# Mutations in a minibinder against pseudoazurin

The starting design was a 78-residue, three-helix minibinder modelled against pseudoazurin, a copper-containing electron carrier, from Hyphomicrobiales.

Target sequence: MGGSRAFAQDTSTGQASGAAAQTHEVQMLNKGSEGRPMQFEPAYLKIAPGDSVKFVATDKGHNSEAIPAMVPEGAETWKGKINEEITVTFDAEGIYGYKCAPHFGMGMVGLVQVGESPANLDAAETVKLPGKAKTRMAELIGQVGGAE

Starting design: QNEALEKYIEEAMIRLDEIIVEAGIEDEVYEPISRFADMMERKAALREEDDEDDEEEDMLDYLNFMKKVTDEQLAKKQ

Co-folded model of the target and the binder:
Amino acid sequence: MGGSRAFAQDTSTGQASGAAAQTHEVQMLNKGSEGRPMQFEPAYLKIAPGDSVKFVATDKGHNSEAIPAMVPEGAETWKGKINEEITVTFDAEGIYGYKCAPHFGMGMVGLVQVGESPANLDAAETVKLPGKAKTRMAELIGQVGGAE
Amino acid sequence: QNEALEKYIEEAMIRLDEIIVEAGIEDEVYEPISRFADMMERKAALREEDDEDDEEEDMLDYLNFMKKVTDEQLAKKQ
Repeated sequence: MGGSRAFAQDTSTGQASGAAAQTHEVQMLNKGSEGRPMQFEPAYLKIAPGDSVKFVATDKGHNSEAIPAMVPEGAETWKGKINEEITVTFDAEGIYGYKCAPHFGMGMVGLVQVGESPANLDAAETVKLPGKAKTRMAELIGQVGGAE
Repeated sequence: QNEALEKYIEEAMIRLDEIIVEAGIEDEVYEPISRFADMMERKAALREEDDEDDEEEDMLDYLNFMKKVTDEQLAKKQ
């Protein structure tokens, strides 16, 4: 049997030129570098499919959890405990909005863009958020498409 | 007008955060605060119109709720 099409197996012959998956860090801060209270930094982050983000508990009193209405359809969400340094792997392309639950009303939100063509961008733009989260998330969404 | 009220609420929330961390009760307040955040998200999603006062109302609701939970947990710690 030519199970030698296992040649399509695999490993060494079909090698893509892609880099190994990366883990990016996002700091959870009482005060951002520009003076805003209660901030993720970077608040906007563009990554490749398969990359991960580690949420670093630089300051106490914060968590990271997805905003369910602001993730791609069918994508897995996450919910870290307070002070937990959760690492999340992102496979599906799109944008993923997230928050710090205690500071959501103060606008402690972030946005991860996975890949180049966020199919859920229009839907995410329609999501209404409480308190200052509305304005802060709109700022982050405005970086989609021109980000580096 | 509402700008002064918003700043007052924000500063009060920051001070409350300091109390929570200094008392070491983050874990105890997190669960009810997380459920409250989910409720506020749903409340915002159901709004039919943008209202200028919604931002400050939400921030005040957050302040009042966090204050309530913090007071309850501090009373338990004695």

Binder helix 1 lay across target P37, M38, H103 and M106. Helix 2 ran from target I82 past K99 to the K128–P130 loop, and helix 3 met target F104, G105 and P130–K132. All structures and effects described here were computed, not measured.

## Y30->T + E41->Q + Y62->W

Predicted affinity after Y30->T + E41->Q + Y62->W stood below that of the starting design, which remained the current lead. The binder sat differently: residue 30 moved from target I82 to N30 and M38, residue 41 from target K99 and F104 to K60, and residue 62 to target G61 and I82. No single mutation could be blamed.

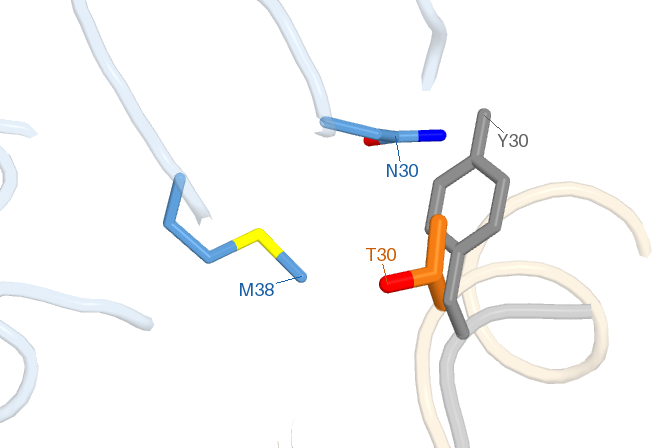
Y30->T near target N30 and M38, with the old binder laid onto the new pose (old side chain gray, new orange, target residues blue). Here and below, any dashes link polar atoms that lie close in one sampled model; the text goes by what most predictions agree on, which may be fewer bonds.

## E6->H

With E6->H, the complex was predicted to be about as stable as before, and the current lead stayed. Histidine gave up a salt bridge to target K132 and only grazed that lysine, suggesting that the charge pair contributed little.

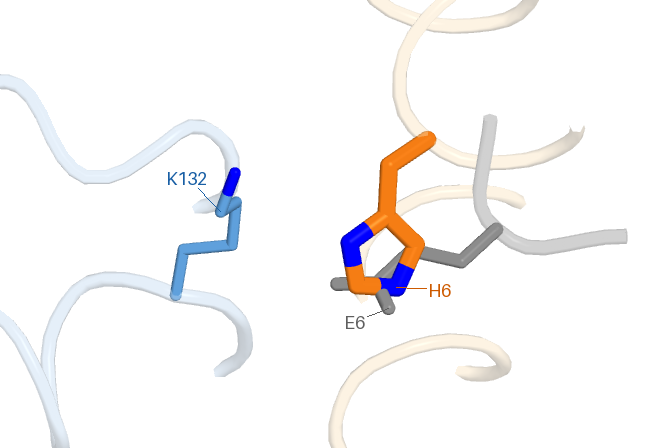
E6->H beside target K132.

## M13->A + S34->R + E41->R

Computed affinity following M13->A + S34->R + E41->R fell sharply relative to the current lead. The original residues had touched target M106, K79, K99 and F104, but the mutant could not be placed reliably. Lost packing and arginines facing lysines were both plausible causes.

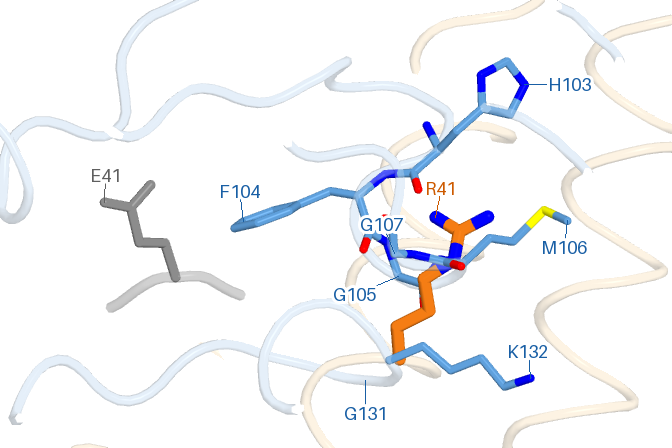
E41->R laid onto the earlier pose, with target H103–G107, G131 and K132.

## E41->D

Predicted affinity after E41->D stood far below that of the current lead. Aspartate kept the salt bridge to target K99 and the packing against F104, but binder Y62 lost its hydrogen bond to the target A101 backbone. The shorter acid may have kept its contacts at the expense of the surrounding fit.

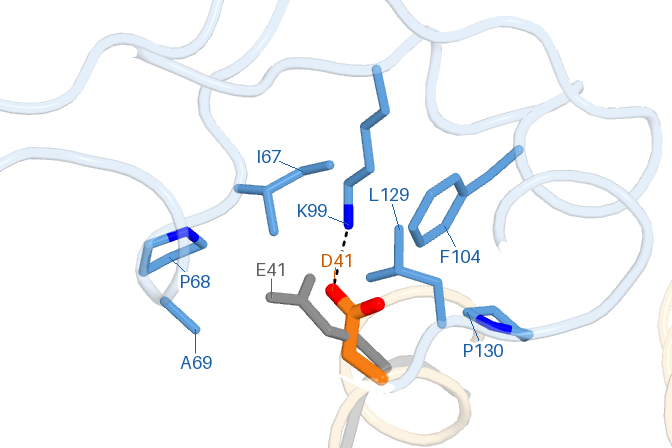
E41->D among target I67, K99, F104 and L129.

## M59->Q

With M59->Q, the complex was expected to be less stable. Both side chains rested against target K132, so the contacts did not explain the loss.

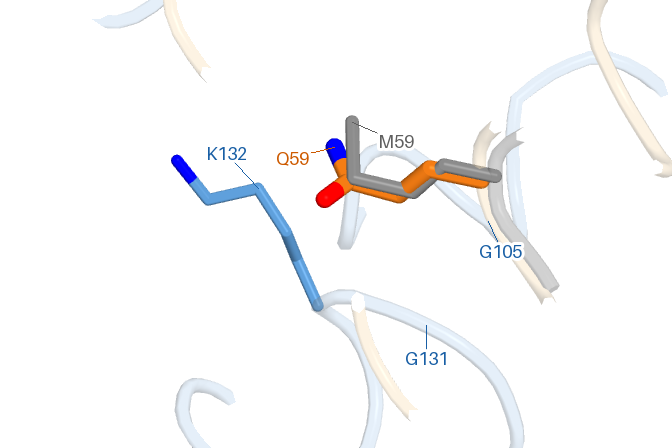
M59->Q with target G105, G131 and K132.

## E41->Q

Modelled affinity following E41->Q increased greatly, and this design became the current lead. Residue 41 exchanged its salt bridge to target K99 and its contact with F104 for packing against L129. Binder I14 also reached target M38, and binder E26 hydrogen-bonded to target N83. A neutral amide probably suited these largely nonpolar surroundings better than a carboxylate, which is costly to remove from water.

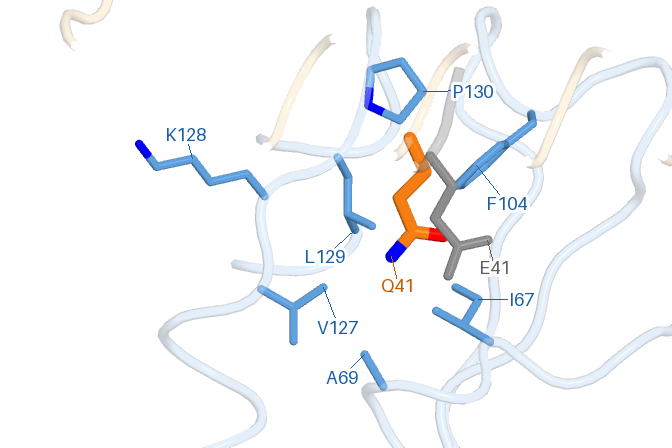
E41->Q among target I67, F104 and V127–P130.

## Y30->Q

Predicted affinity after Y30->Q stood above that of the current lead, and the mutation was carried forward with E41->Q. Tyrosine had hydrogen-bonded to target E65 and lain against K79, K81 and I82. Glutamine kept the K81 contact and bonded to the target backbone at G80 and I82, suggesting that this loop favored a flexible polar partner. Binder E55 also gained a salt bridge to target K132.

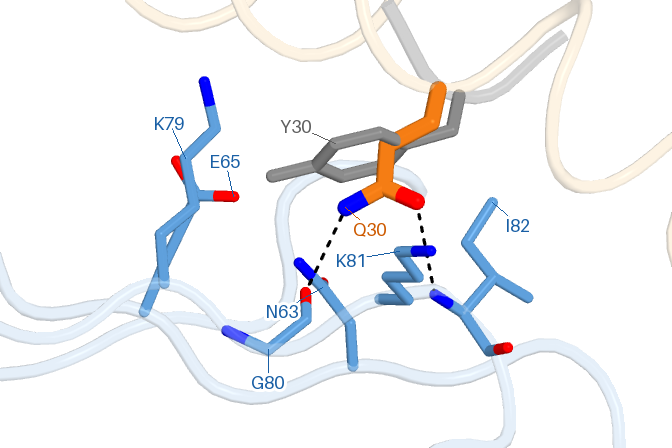
Y30->Q with target E65 and K79–I82.

## Q30->T

With Q30->T, the modelled complex was far less stable. The bonds to the target G80 and I82 backbone disappeared, and the binder shifted, leaving threonine against target N30. Both designs containing T30 changed pose, possibly because the short, branched side chain could not reach the I82 loop.

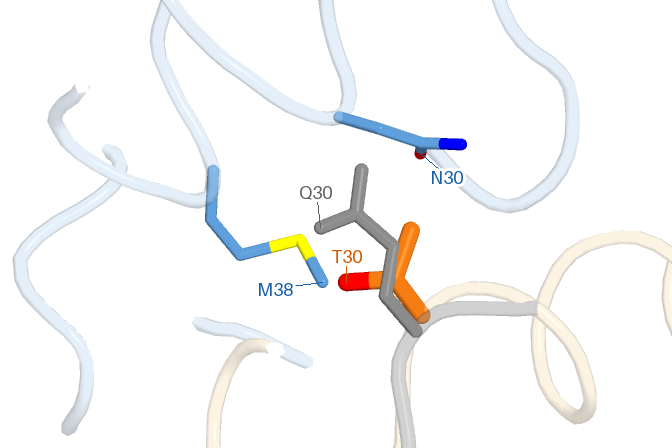
Q30->T near target N30 and M38, with the old binder laid onto the new pose.

## E6->Y

Computed affinity following E6->Y was roughly maintained, and the current lead stayed. Tyrosine still leaned on target K132 without the salt bridge, which again appeared dispensable.

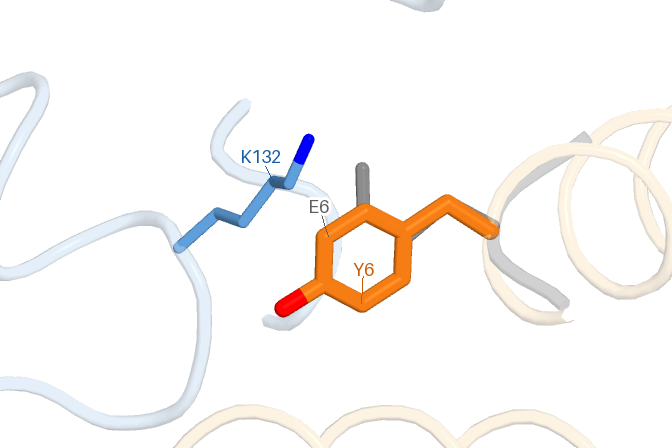
E6->Y beside target K132.

## E10->L

Predicted affinity after E10->L stood about level with that of the current lead, and the mutation was not kept. Leucine touched target P37 and M106 as glutamate had, suggesting that charge mattered little here.

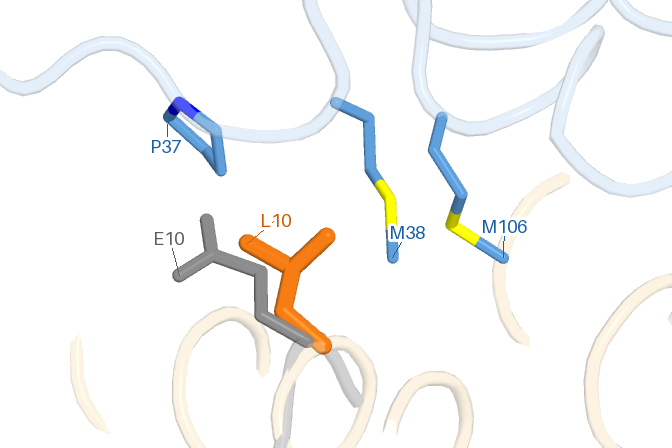
E10->L with target P37, M38 and M106.

## E10->A + M13->F + I33->F

With E10->A + M13->F + I33->F, the complex was predicted to be less stable. Binder A10 kept target P37 but lost M106, binder F13 added target H103, and binder F33 traded target A101 for I82. Binder Y62 lost its backbone bond to target A101. The two new rings may have crowded the interface, although the individual effects were unresolved.

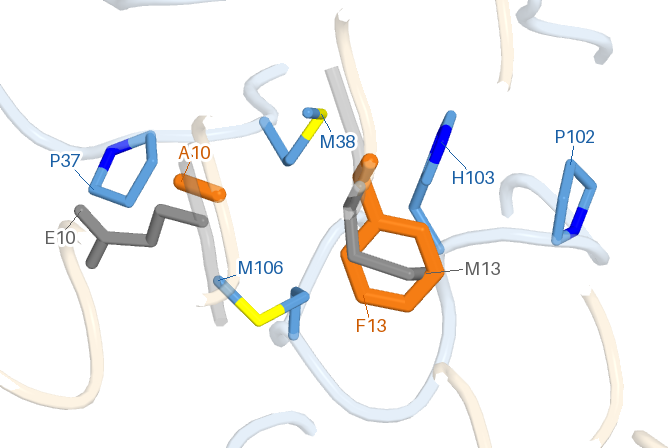
M13->F and E10->A with target P37, H103 and M106.

## A45->E

Modelled affinity following A45->E dropped steeply relative to the current lead. Alanine had sat against target K128, whereas glutamate scarcely reached it despite the opposite charge. Binder Q30 also lost its bond to the target I82 backbone. Close fit seemed to matter more than a potential salt bridge.

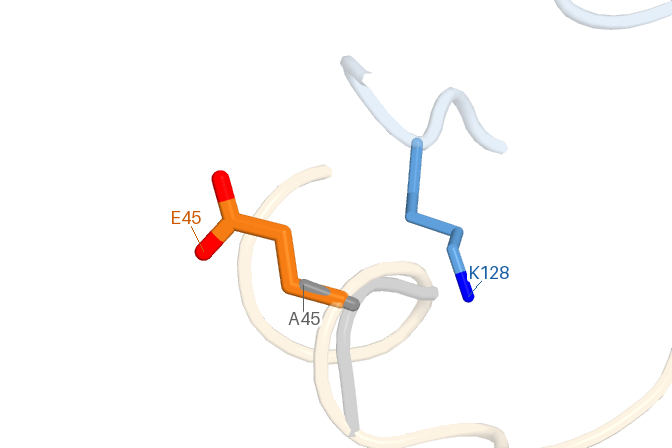
A45->E beside target K128.

## S34->W + Q41->Y + A45->E

Predicted affinity after S34->W + Q41->Y + A45->E stood far below that of the current lead. The replaced residues had contacted target E65, L129 and K128, respectively, and no dependable arrangement emerged for the mutant. Because A45->E had been strongly unfavorable alone, the role of the aromatics remained uncertain.

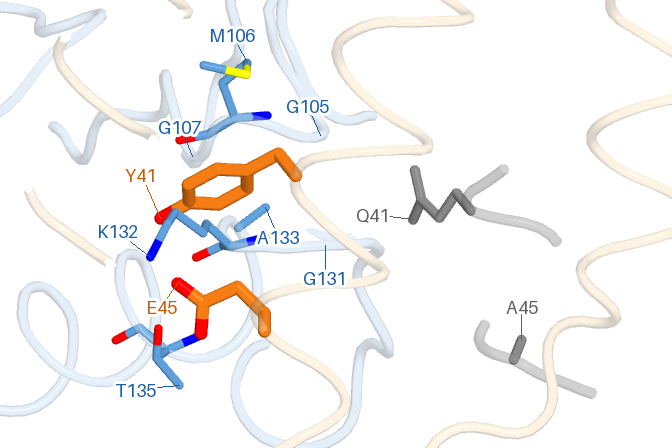
Q41->Y and A45->E laid onto the earlier pose, with target G105–G107 and G131–A133.

## Q41->W

With Q41->W, the complex was expected to be much less stable. Residue 41 left target L129 for P68 and F104, while binder E55 and Y62 lost their polar links to target K132 and A101. The bulky indole probably disturbed the seating of helix 3.

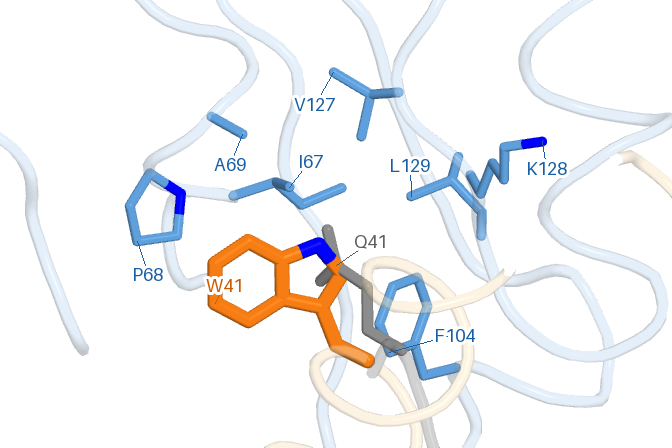
Q41->W among target P68, F104 and L129.

## E10->A + I33->F + Y62->F

Computed affinity following E10->A + I33->F + Y62->F increased, and all three mutations joined the current lead. Lacking the hydroxyl, binder F62 gave up the bond to target A101, kept F104 and G105, and exchanged P102 for P130. Binder A10 again touched target P37, and binder F33 met target I82 and P102. The earlier design with A10 and F33 had fared worse, so retaining M13, acquiring F62, or both accounted for the difference between them.

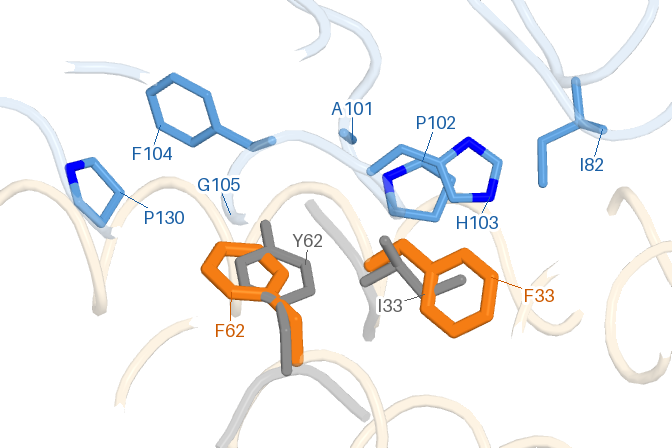
Y62->F and I33->F with target I82, A101–G105 and P130.

## A10->G + F33->K + A37->L

Predicted affinity after A10->G + F33->K + A37->L stood far below that of the current lead, and the binder's position became uncertain. Glycine may have weakened helix 1, lysine may have put charge against target I82 and P102, and leucine may have overfilled alanine's space beside target K99 and A101.

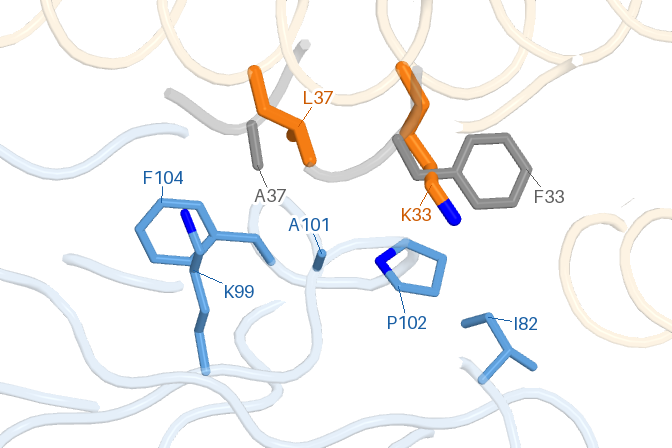
A37->L and F33->K laid onto the earlier pose, with target I82, K99, A101 and P102.

## E10->A + Y30->Q + I33->F + E41->Q + Y62->F

The best design overall combined these five mutations. Its interface was modelled with confidence, and its predicted affinity was far above that of the start.

Final design: QNEALEKYIAEAMIRLDEIIVEAGIEDEVQEPFSRFADMMQRKAALREEDDEDDEEEDMLDFLNFMKKVTDEQLAKKQ

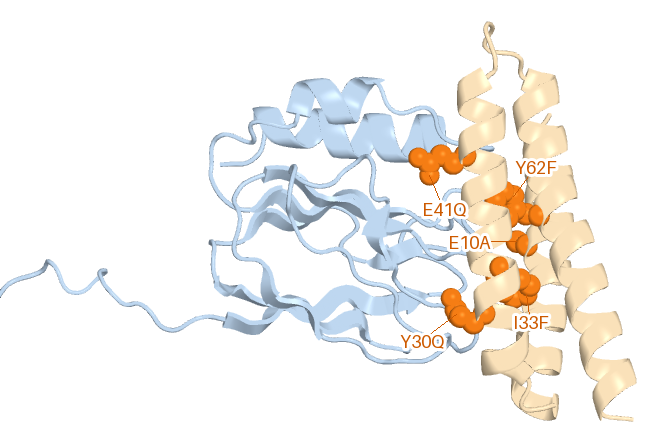
The final complex, with the target pale blue, the binder pale orange and side chains that differ from the start as orange spheres.

The predictions most clearly favored glutamine at two binder positions: 41, against target L129, and 30, bonding to the backbone of the target I82 loop. They also favored a nonpolar face between these sites, with binder M13 and M59 on target M106, F33 on target I82 and P102, and F62 on target F104 and P130, although the phenylalanines were tested only in combinations. Alanine suited binder position 45, while positions 6 and 10 tolerated losing their charge.

The predictions argued against an acid or a bulky ring at binder position 41, threonine at 30, glutamate at 45 and glutamine at 59. Although the target offered several lysines, they favored close packing and neutral hydrogen bonding over matching each lysine with an acid.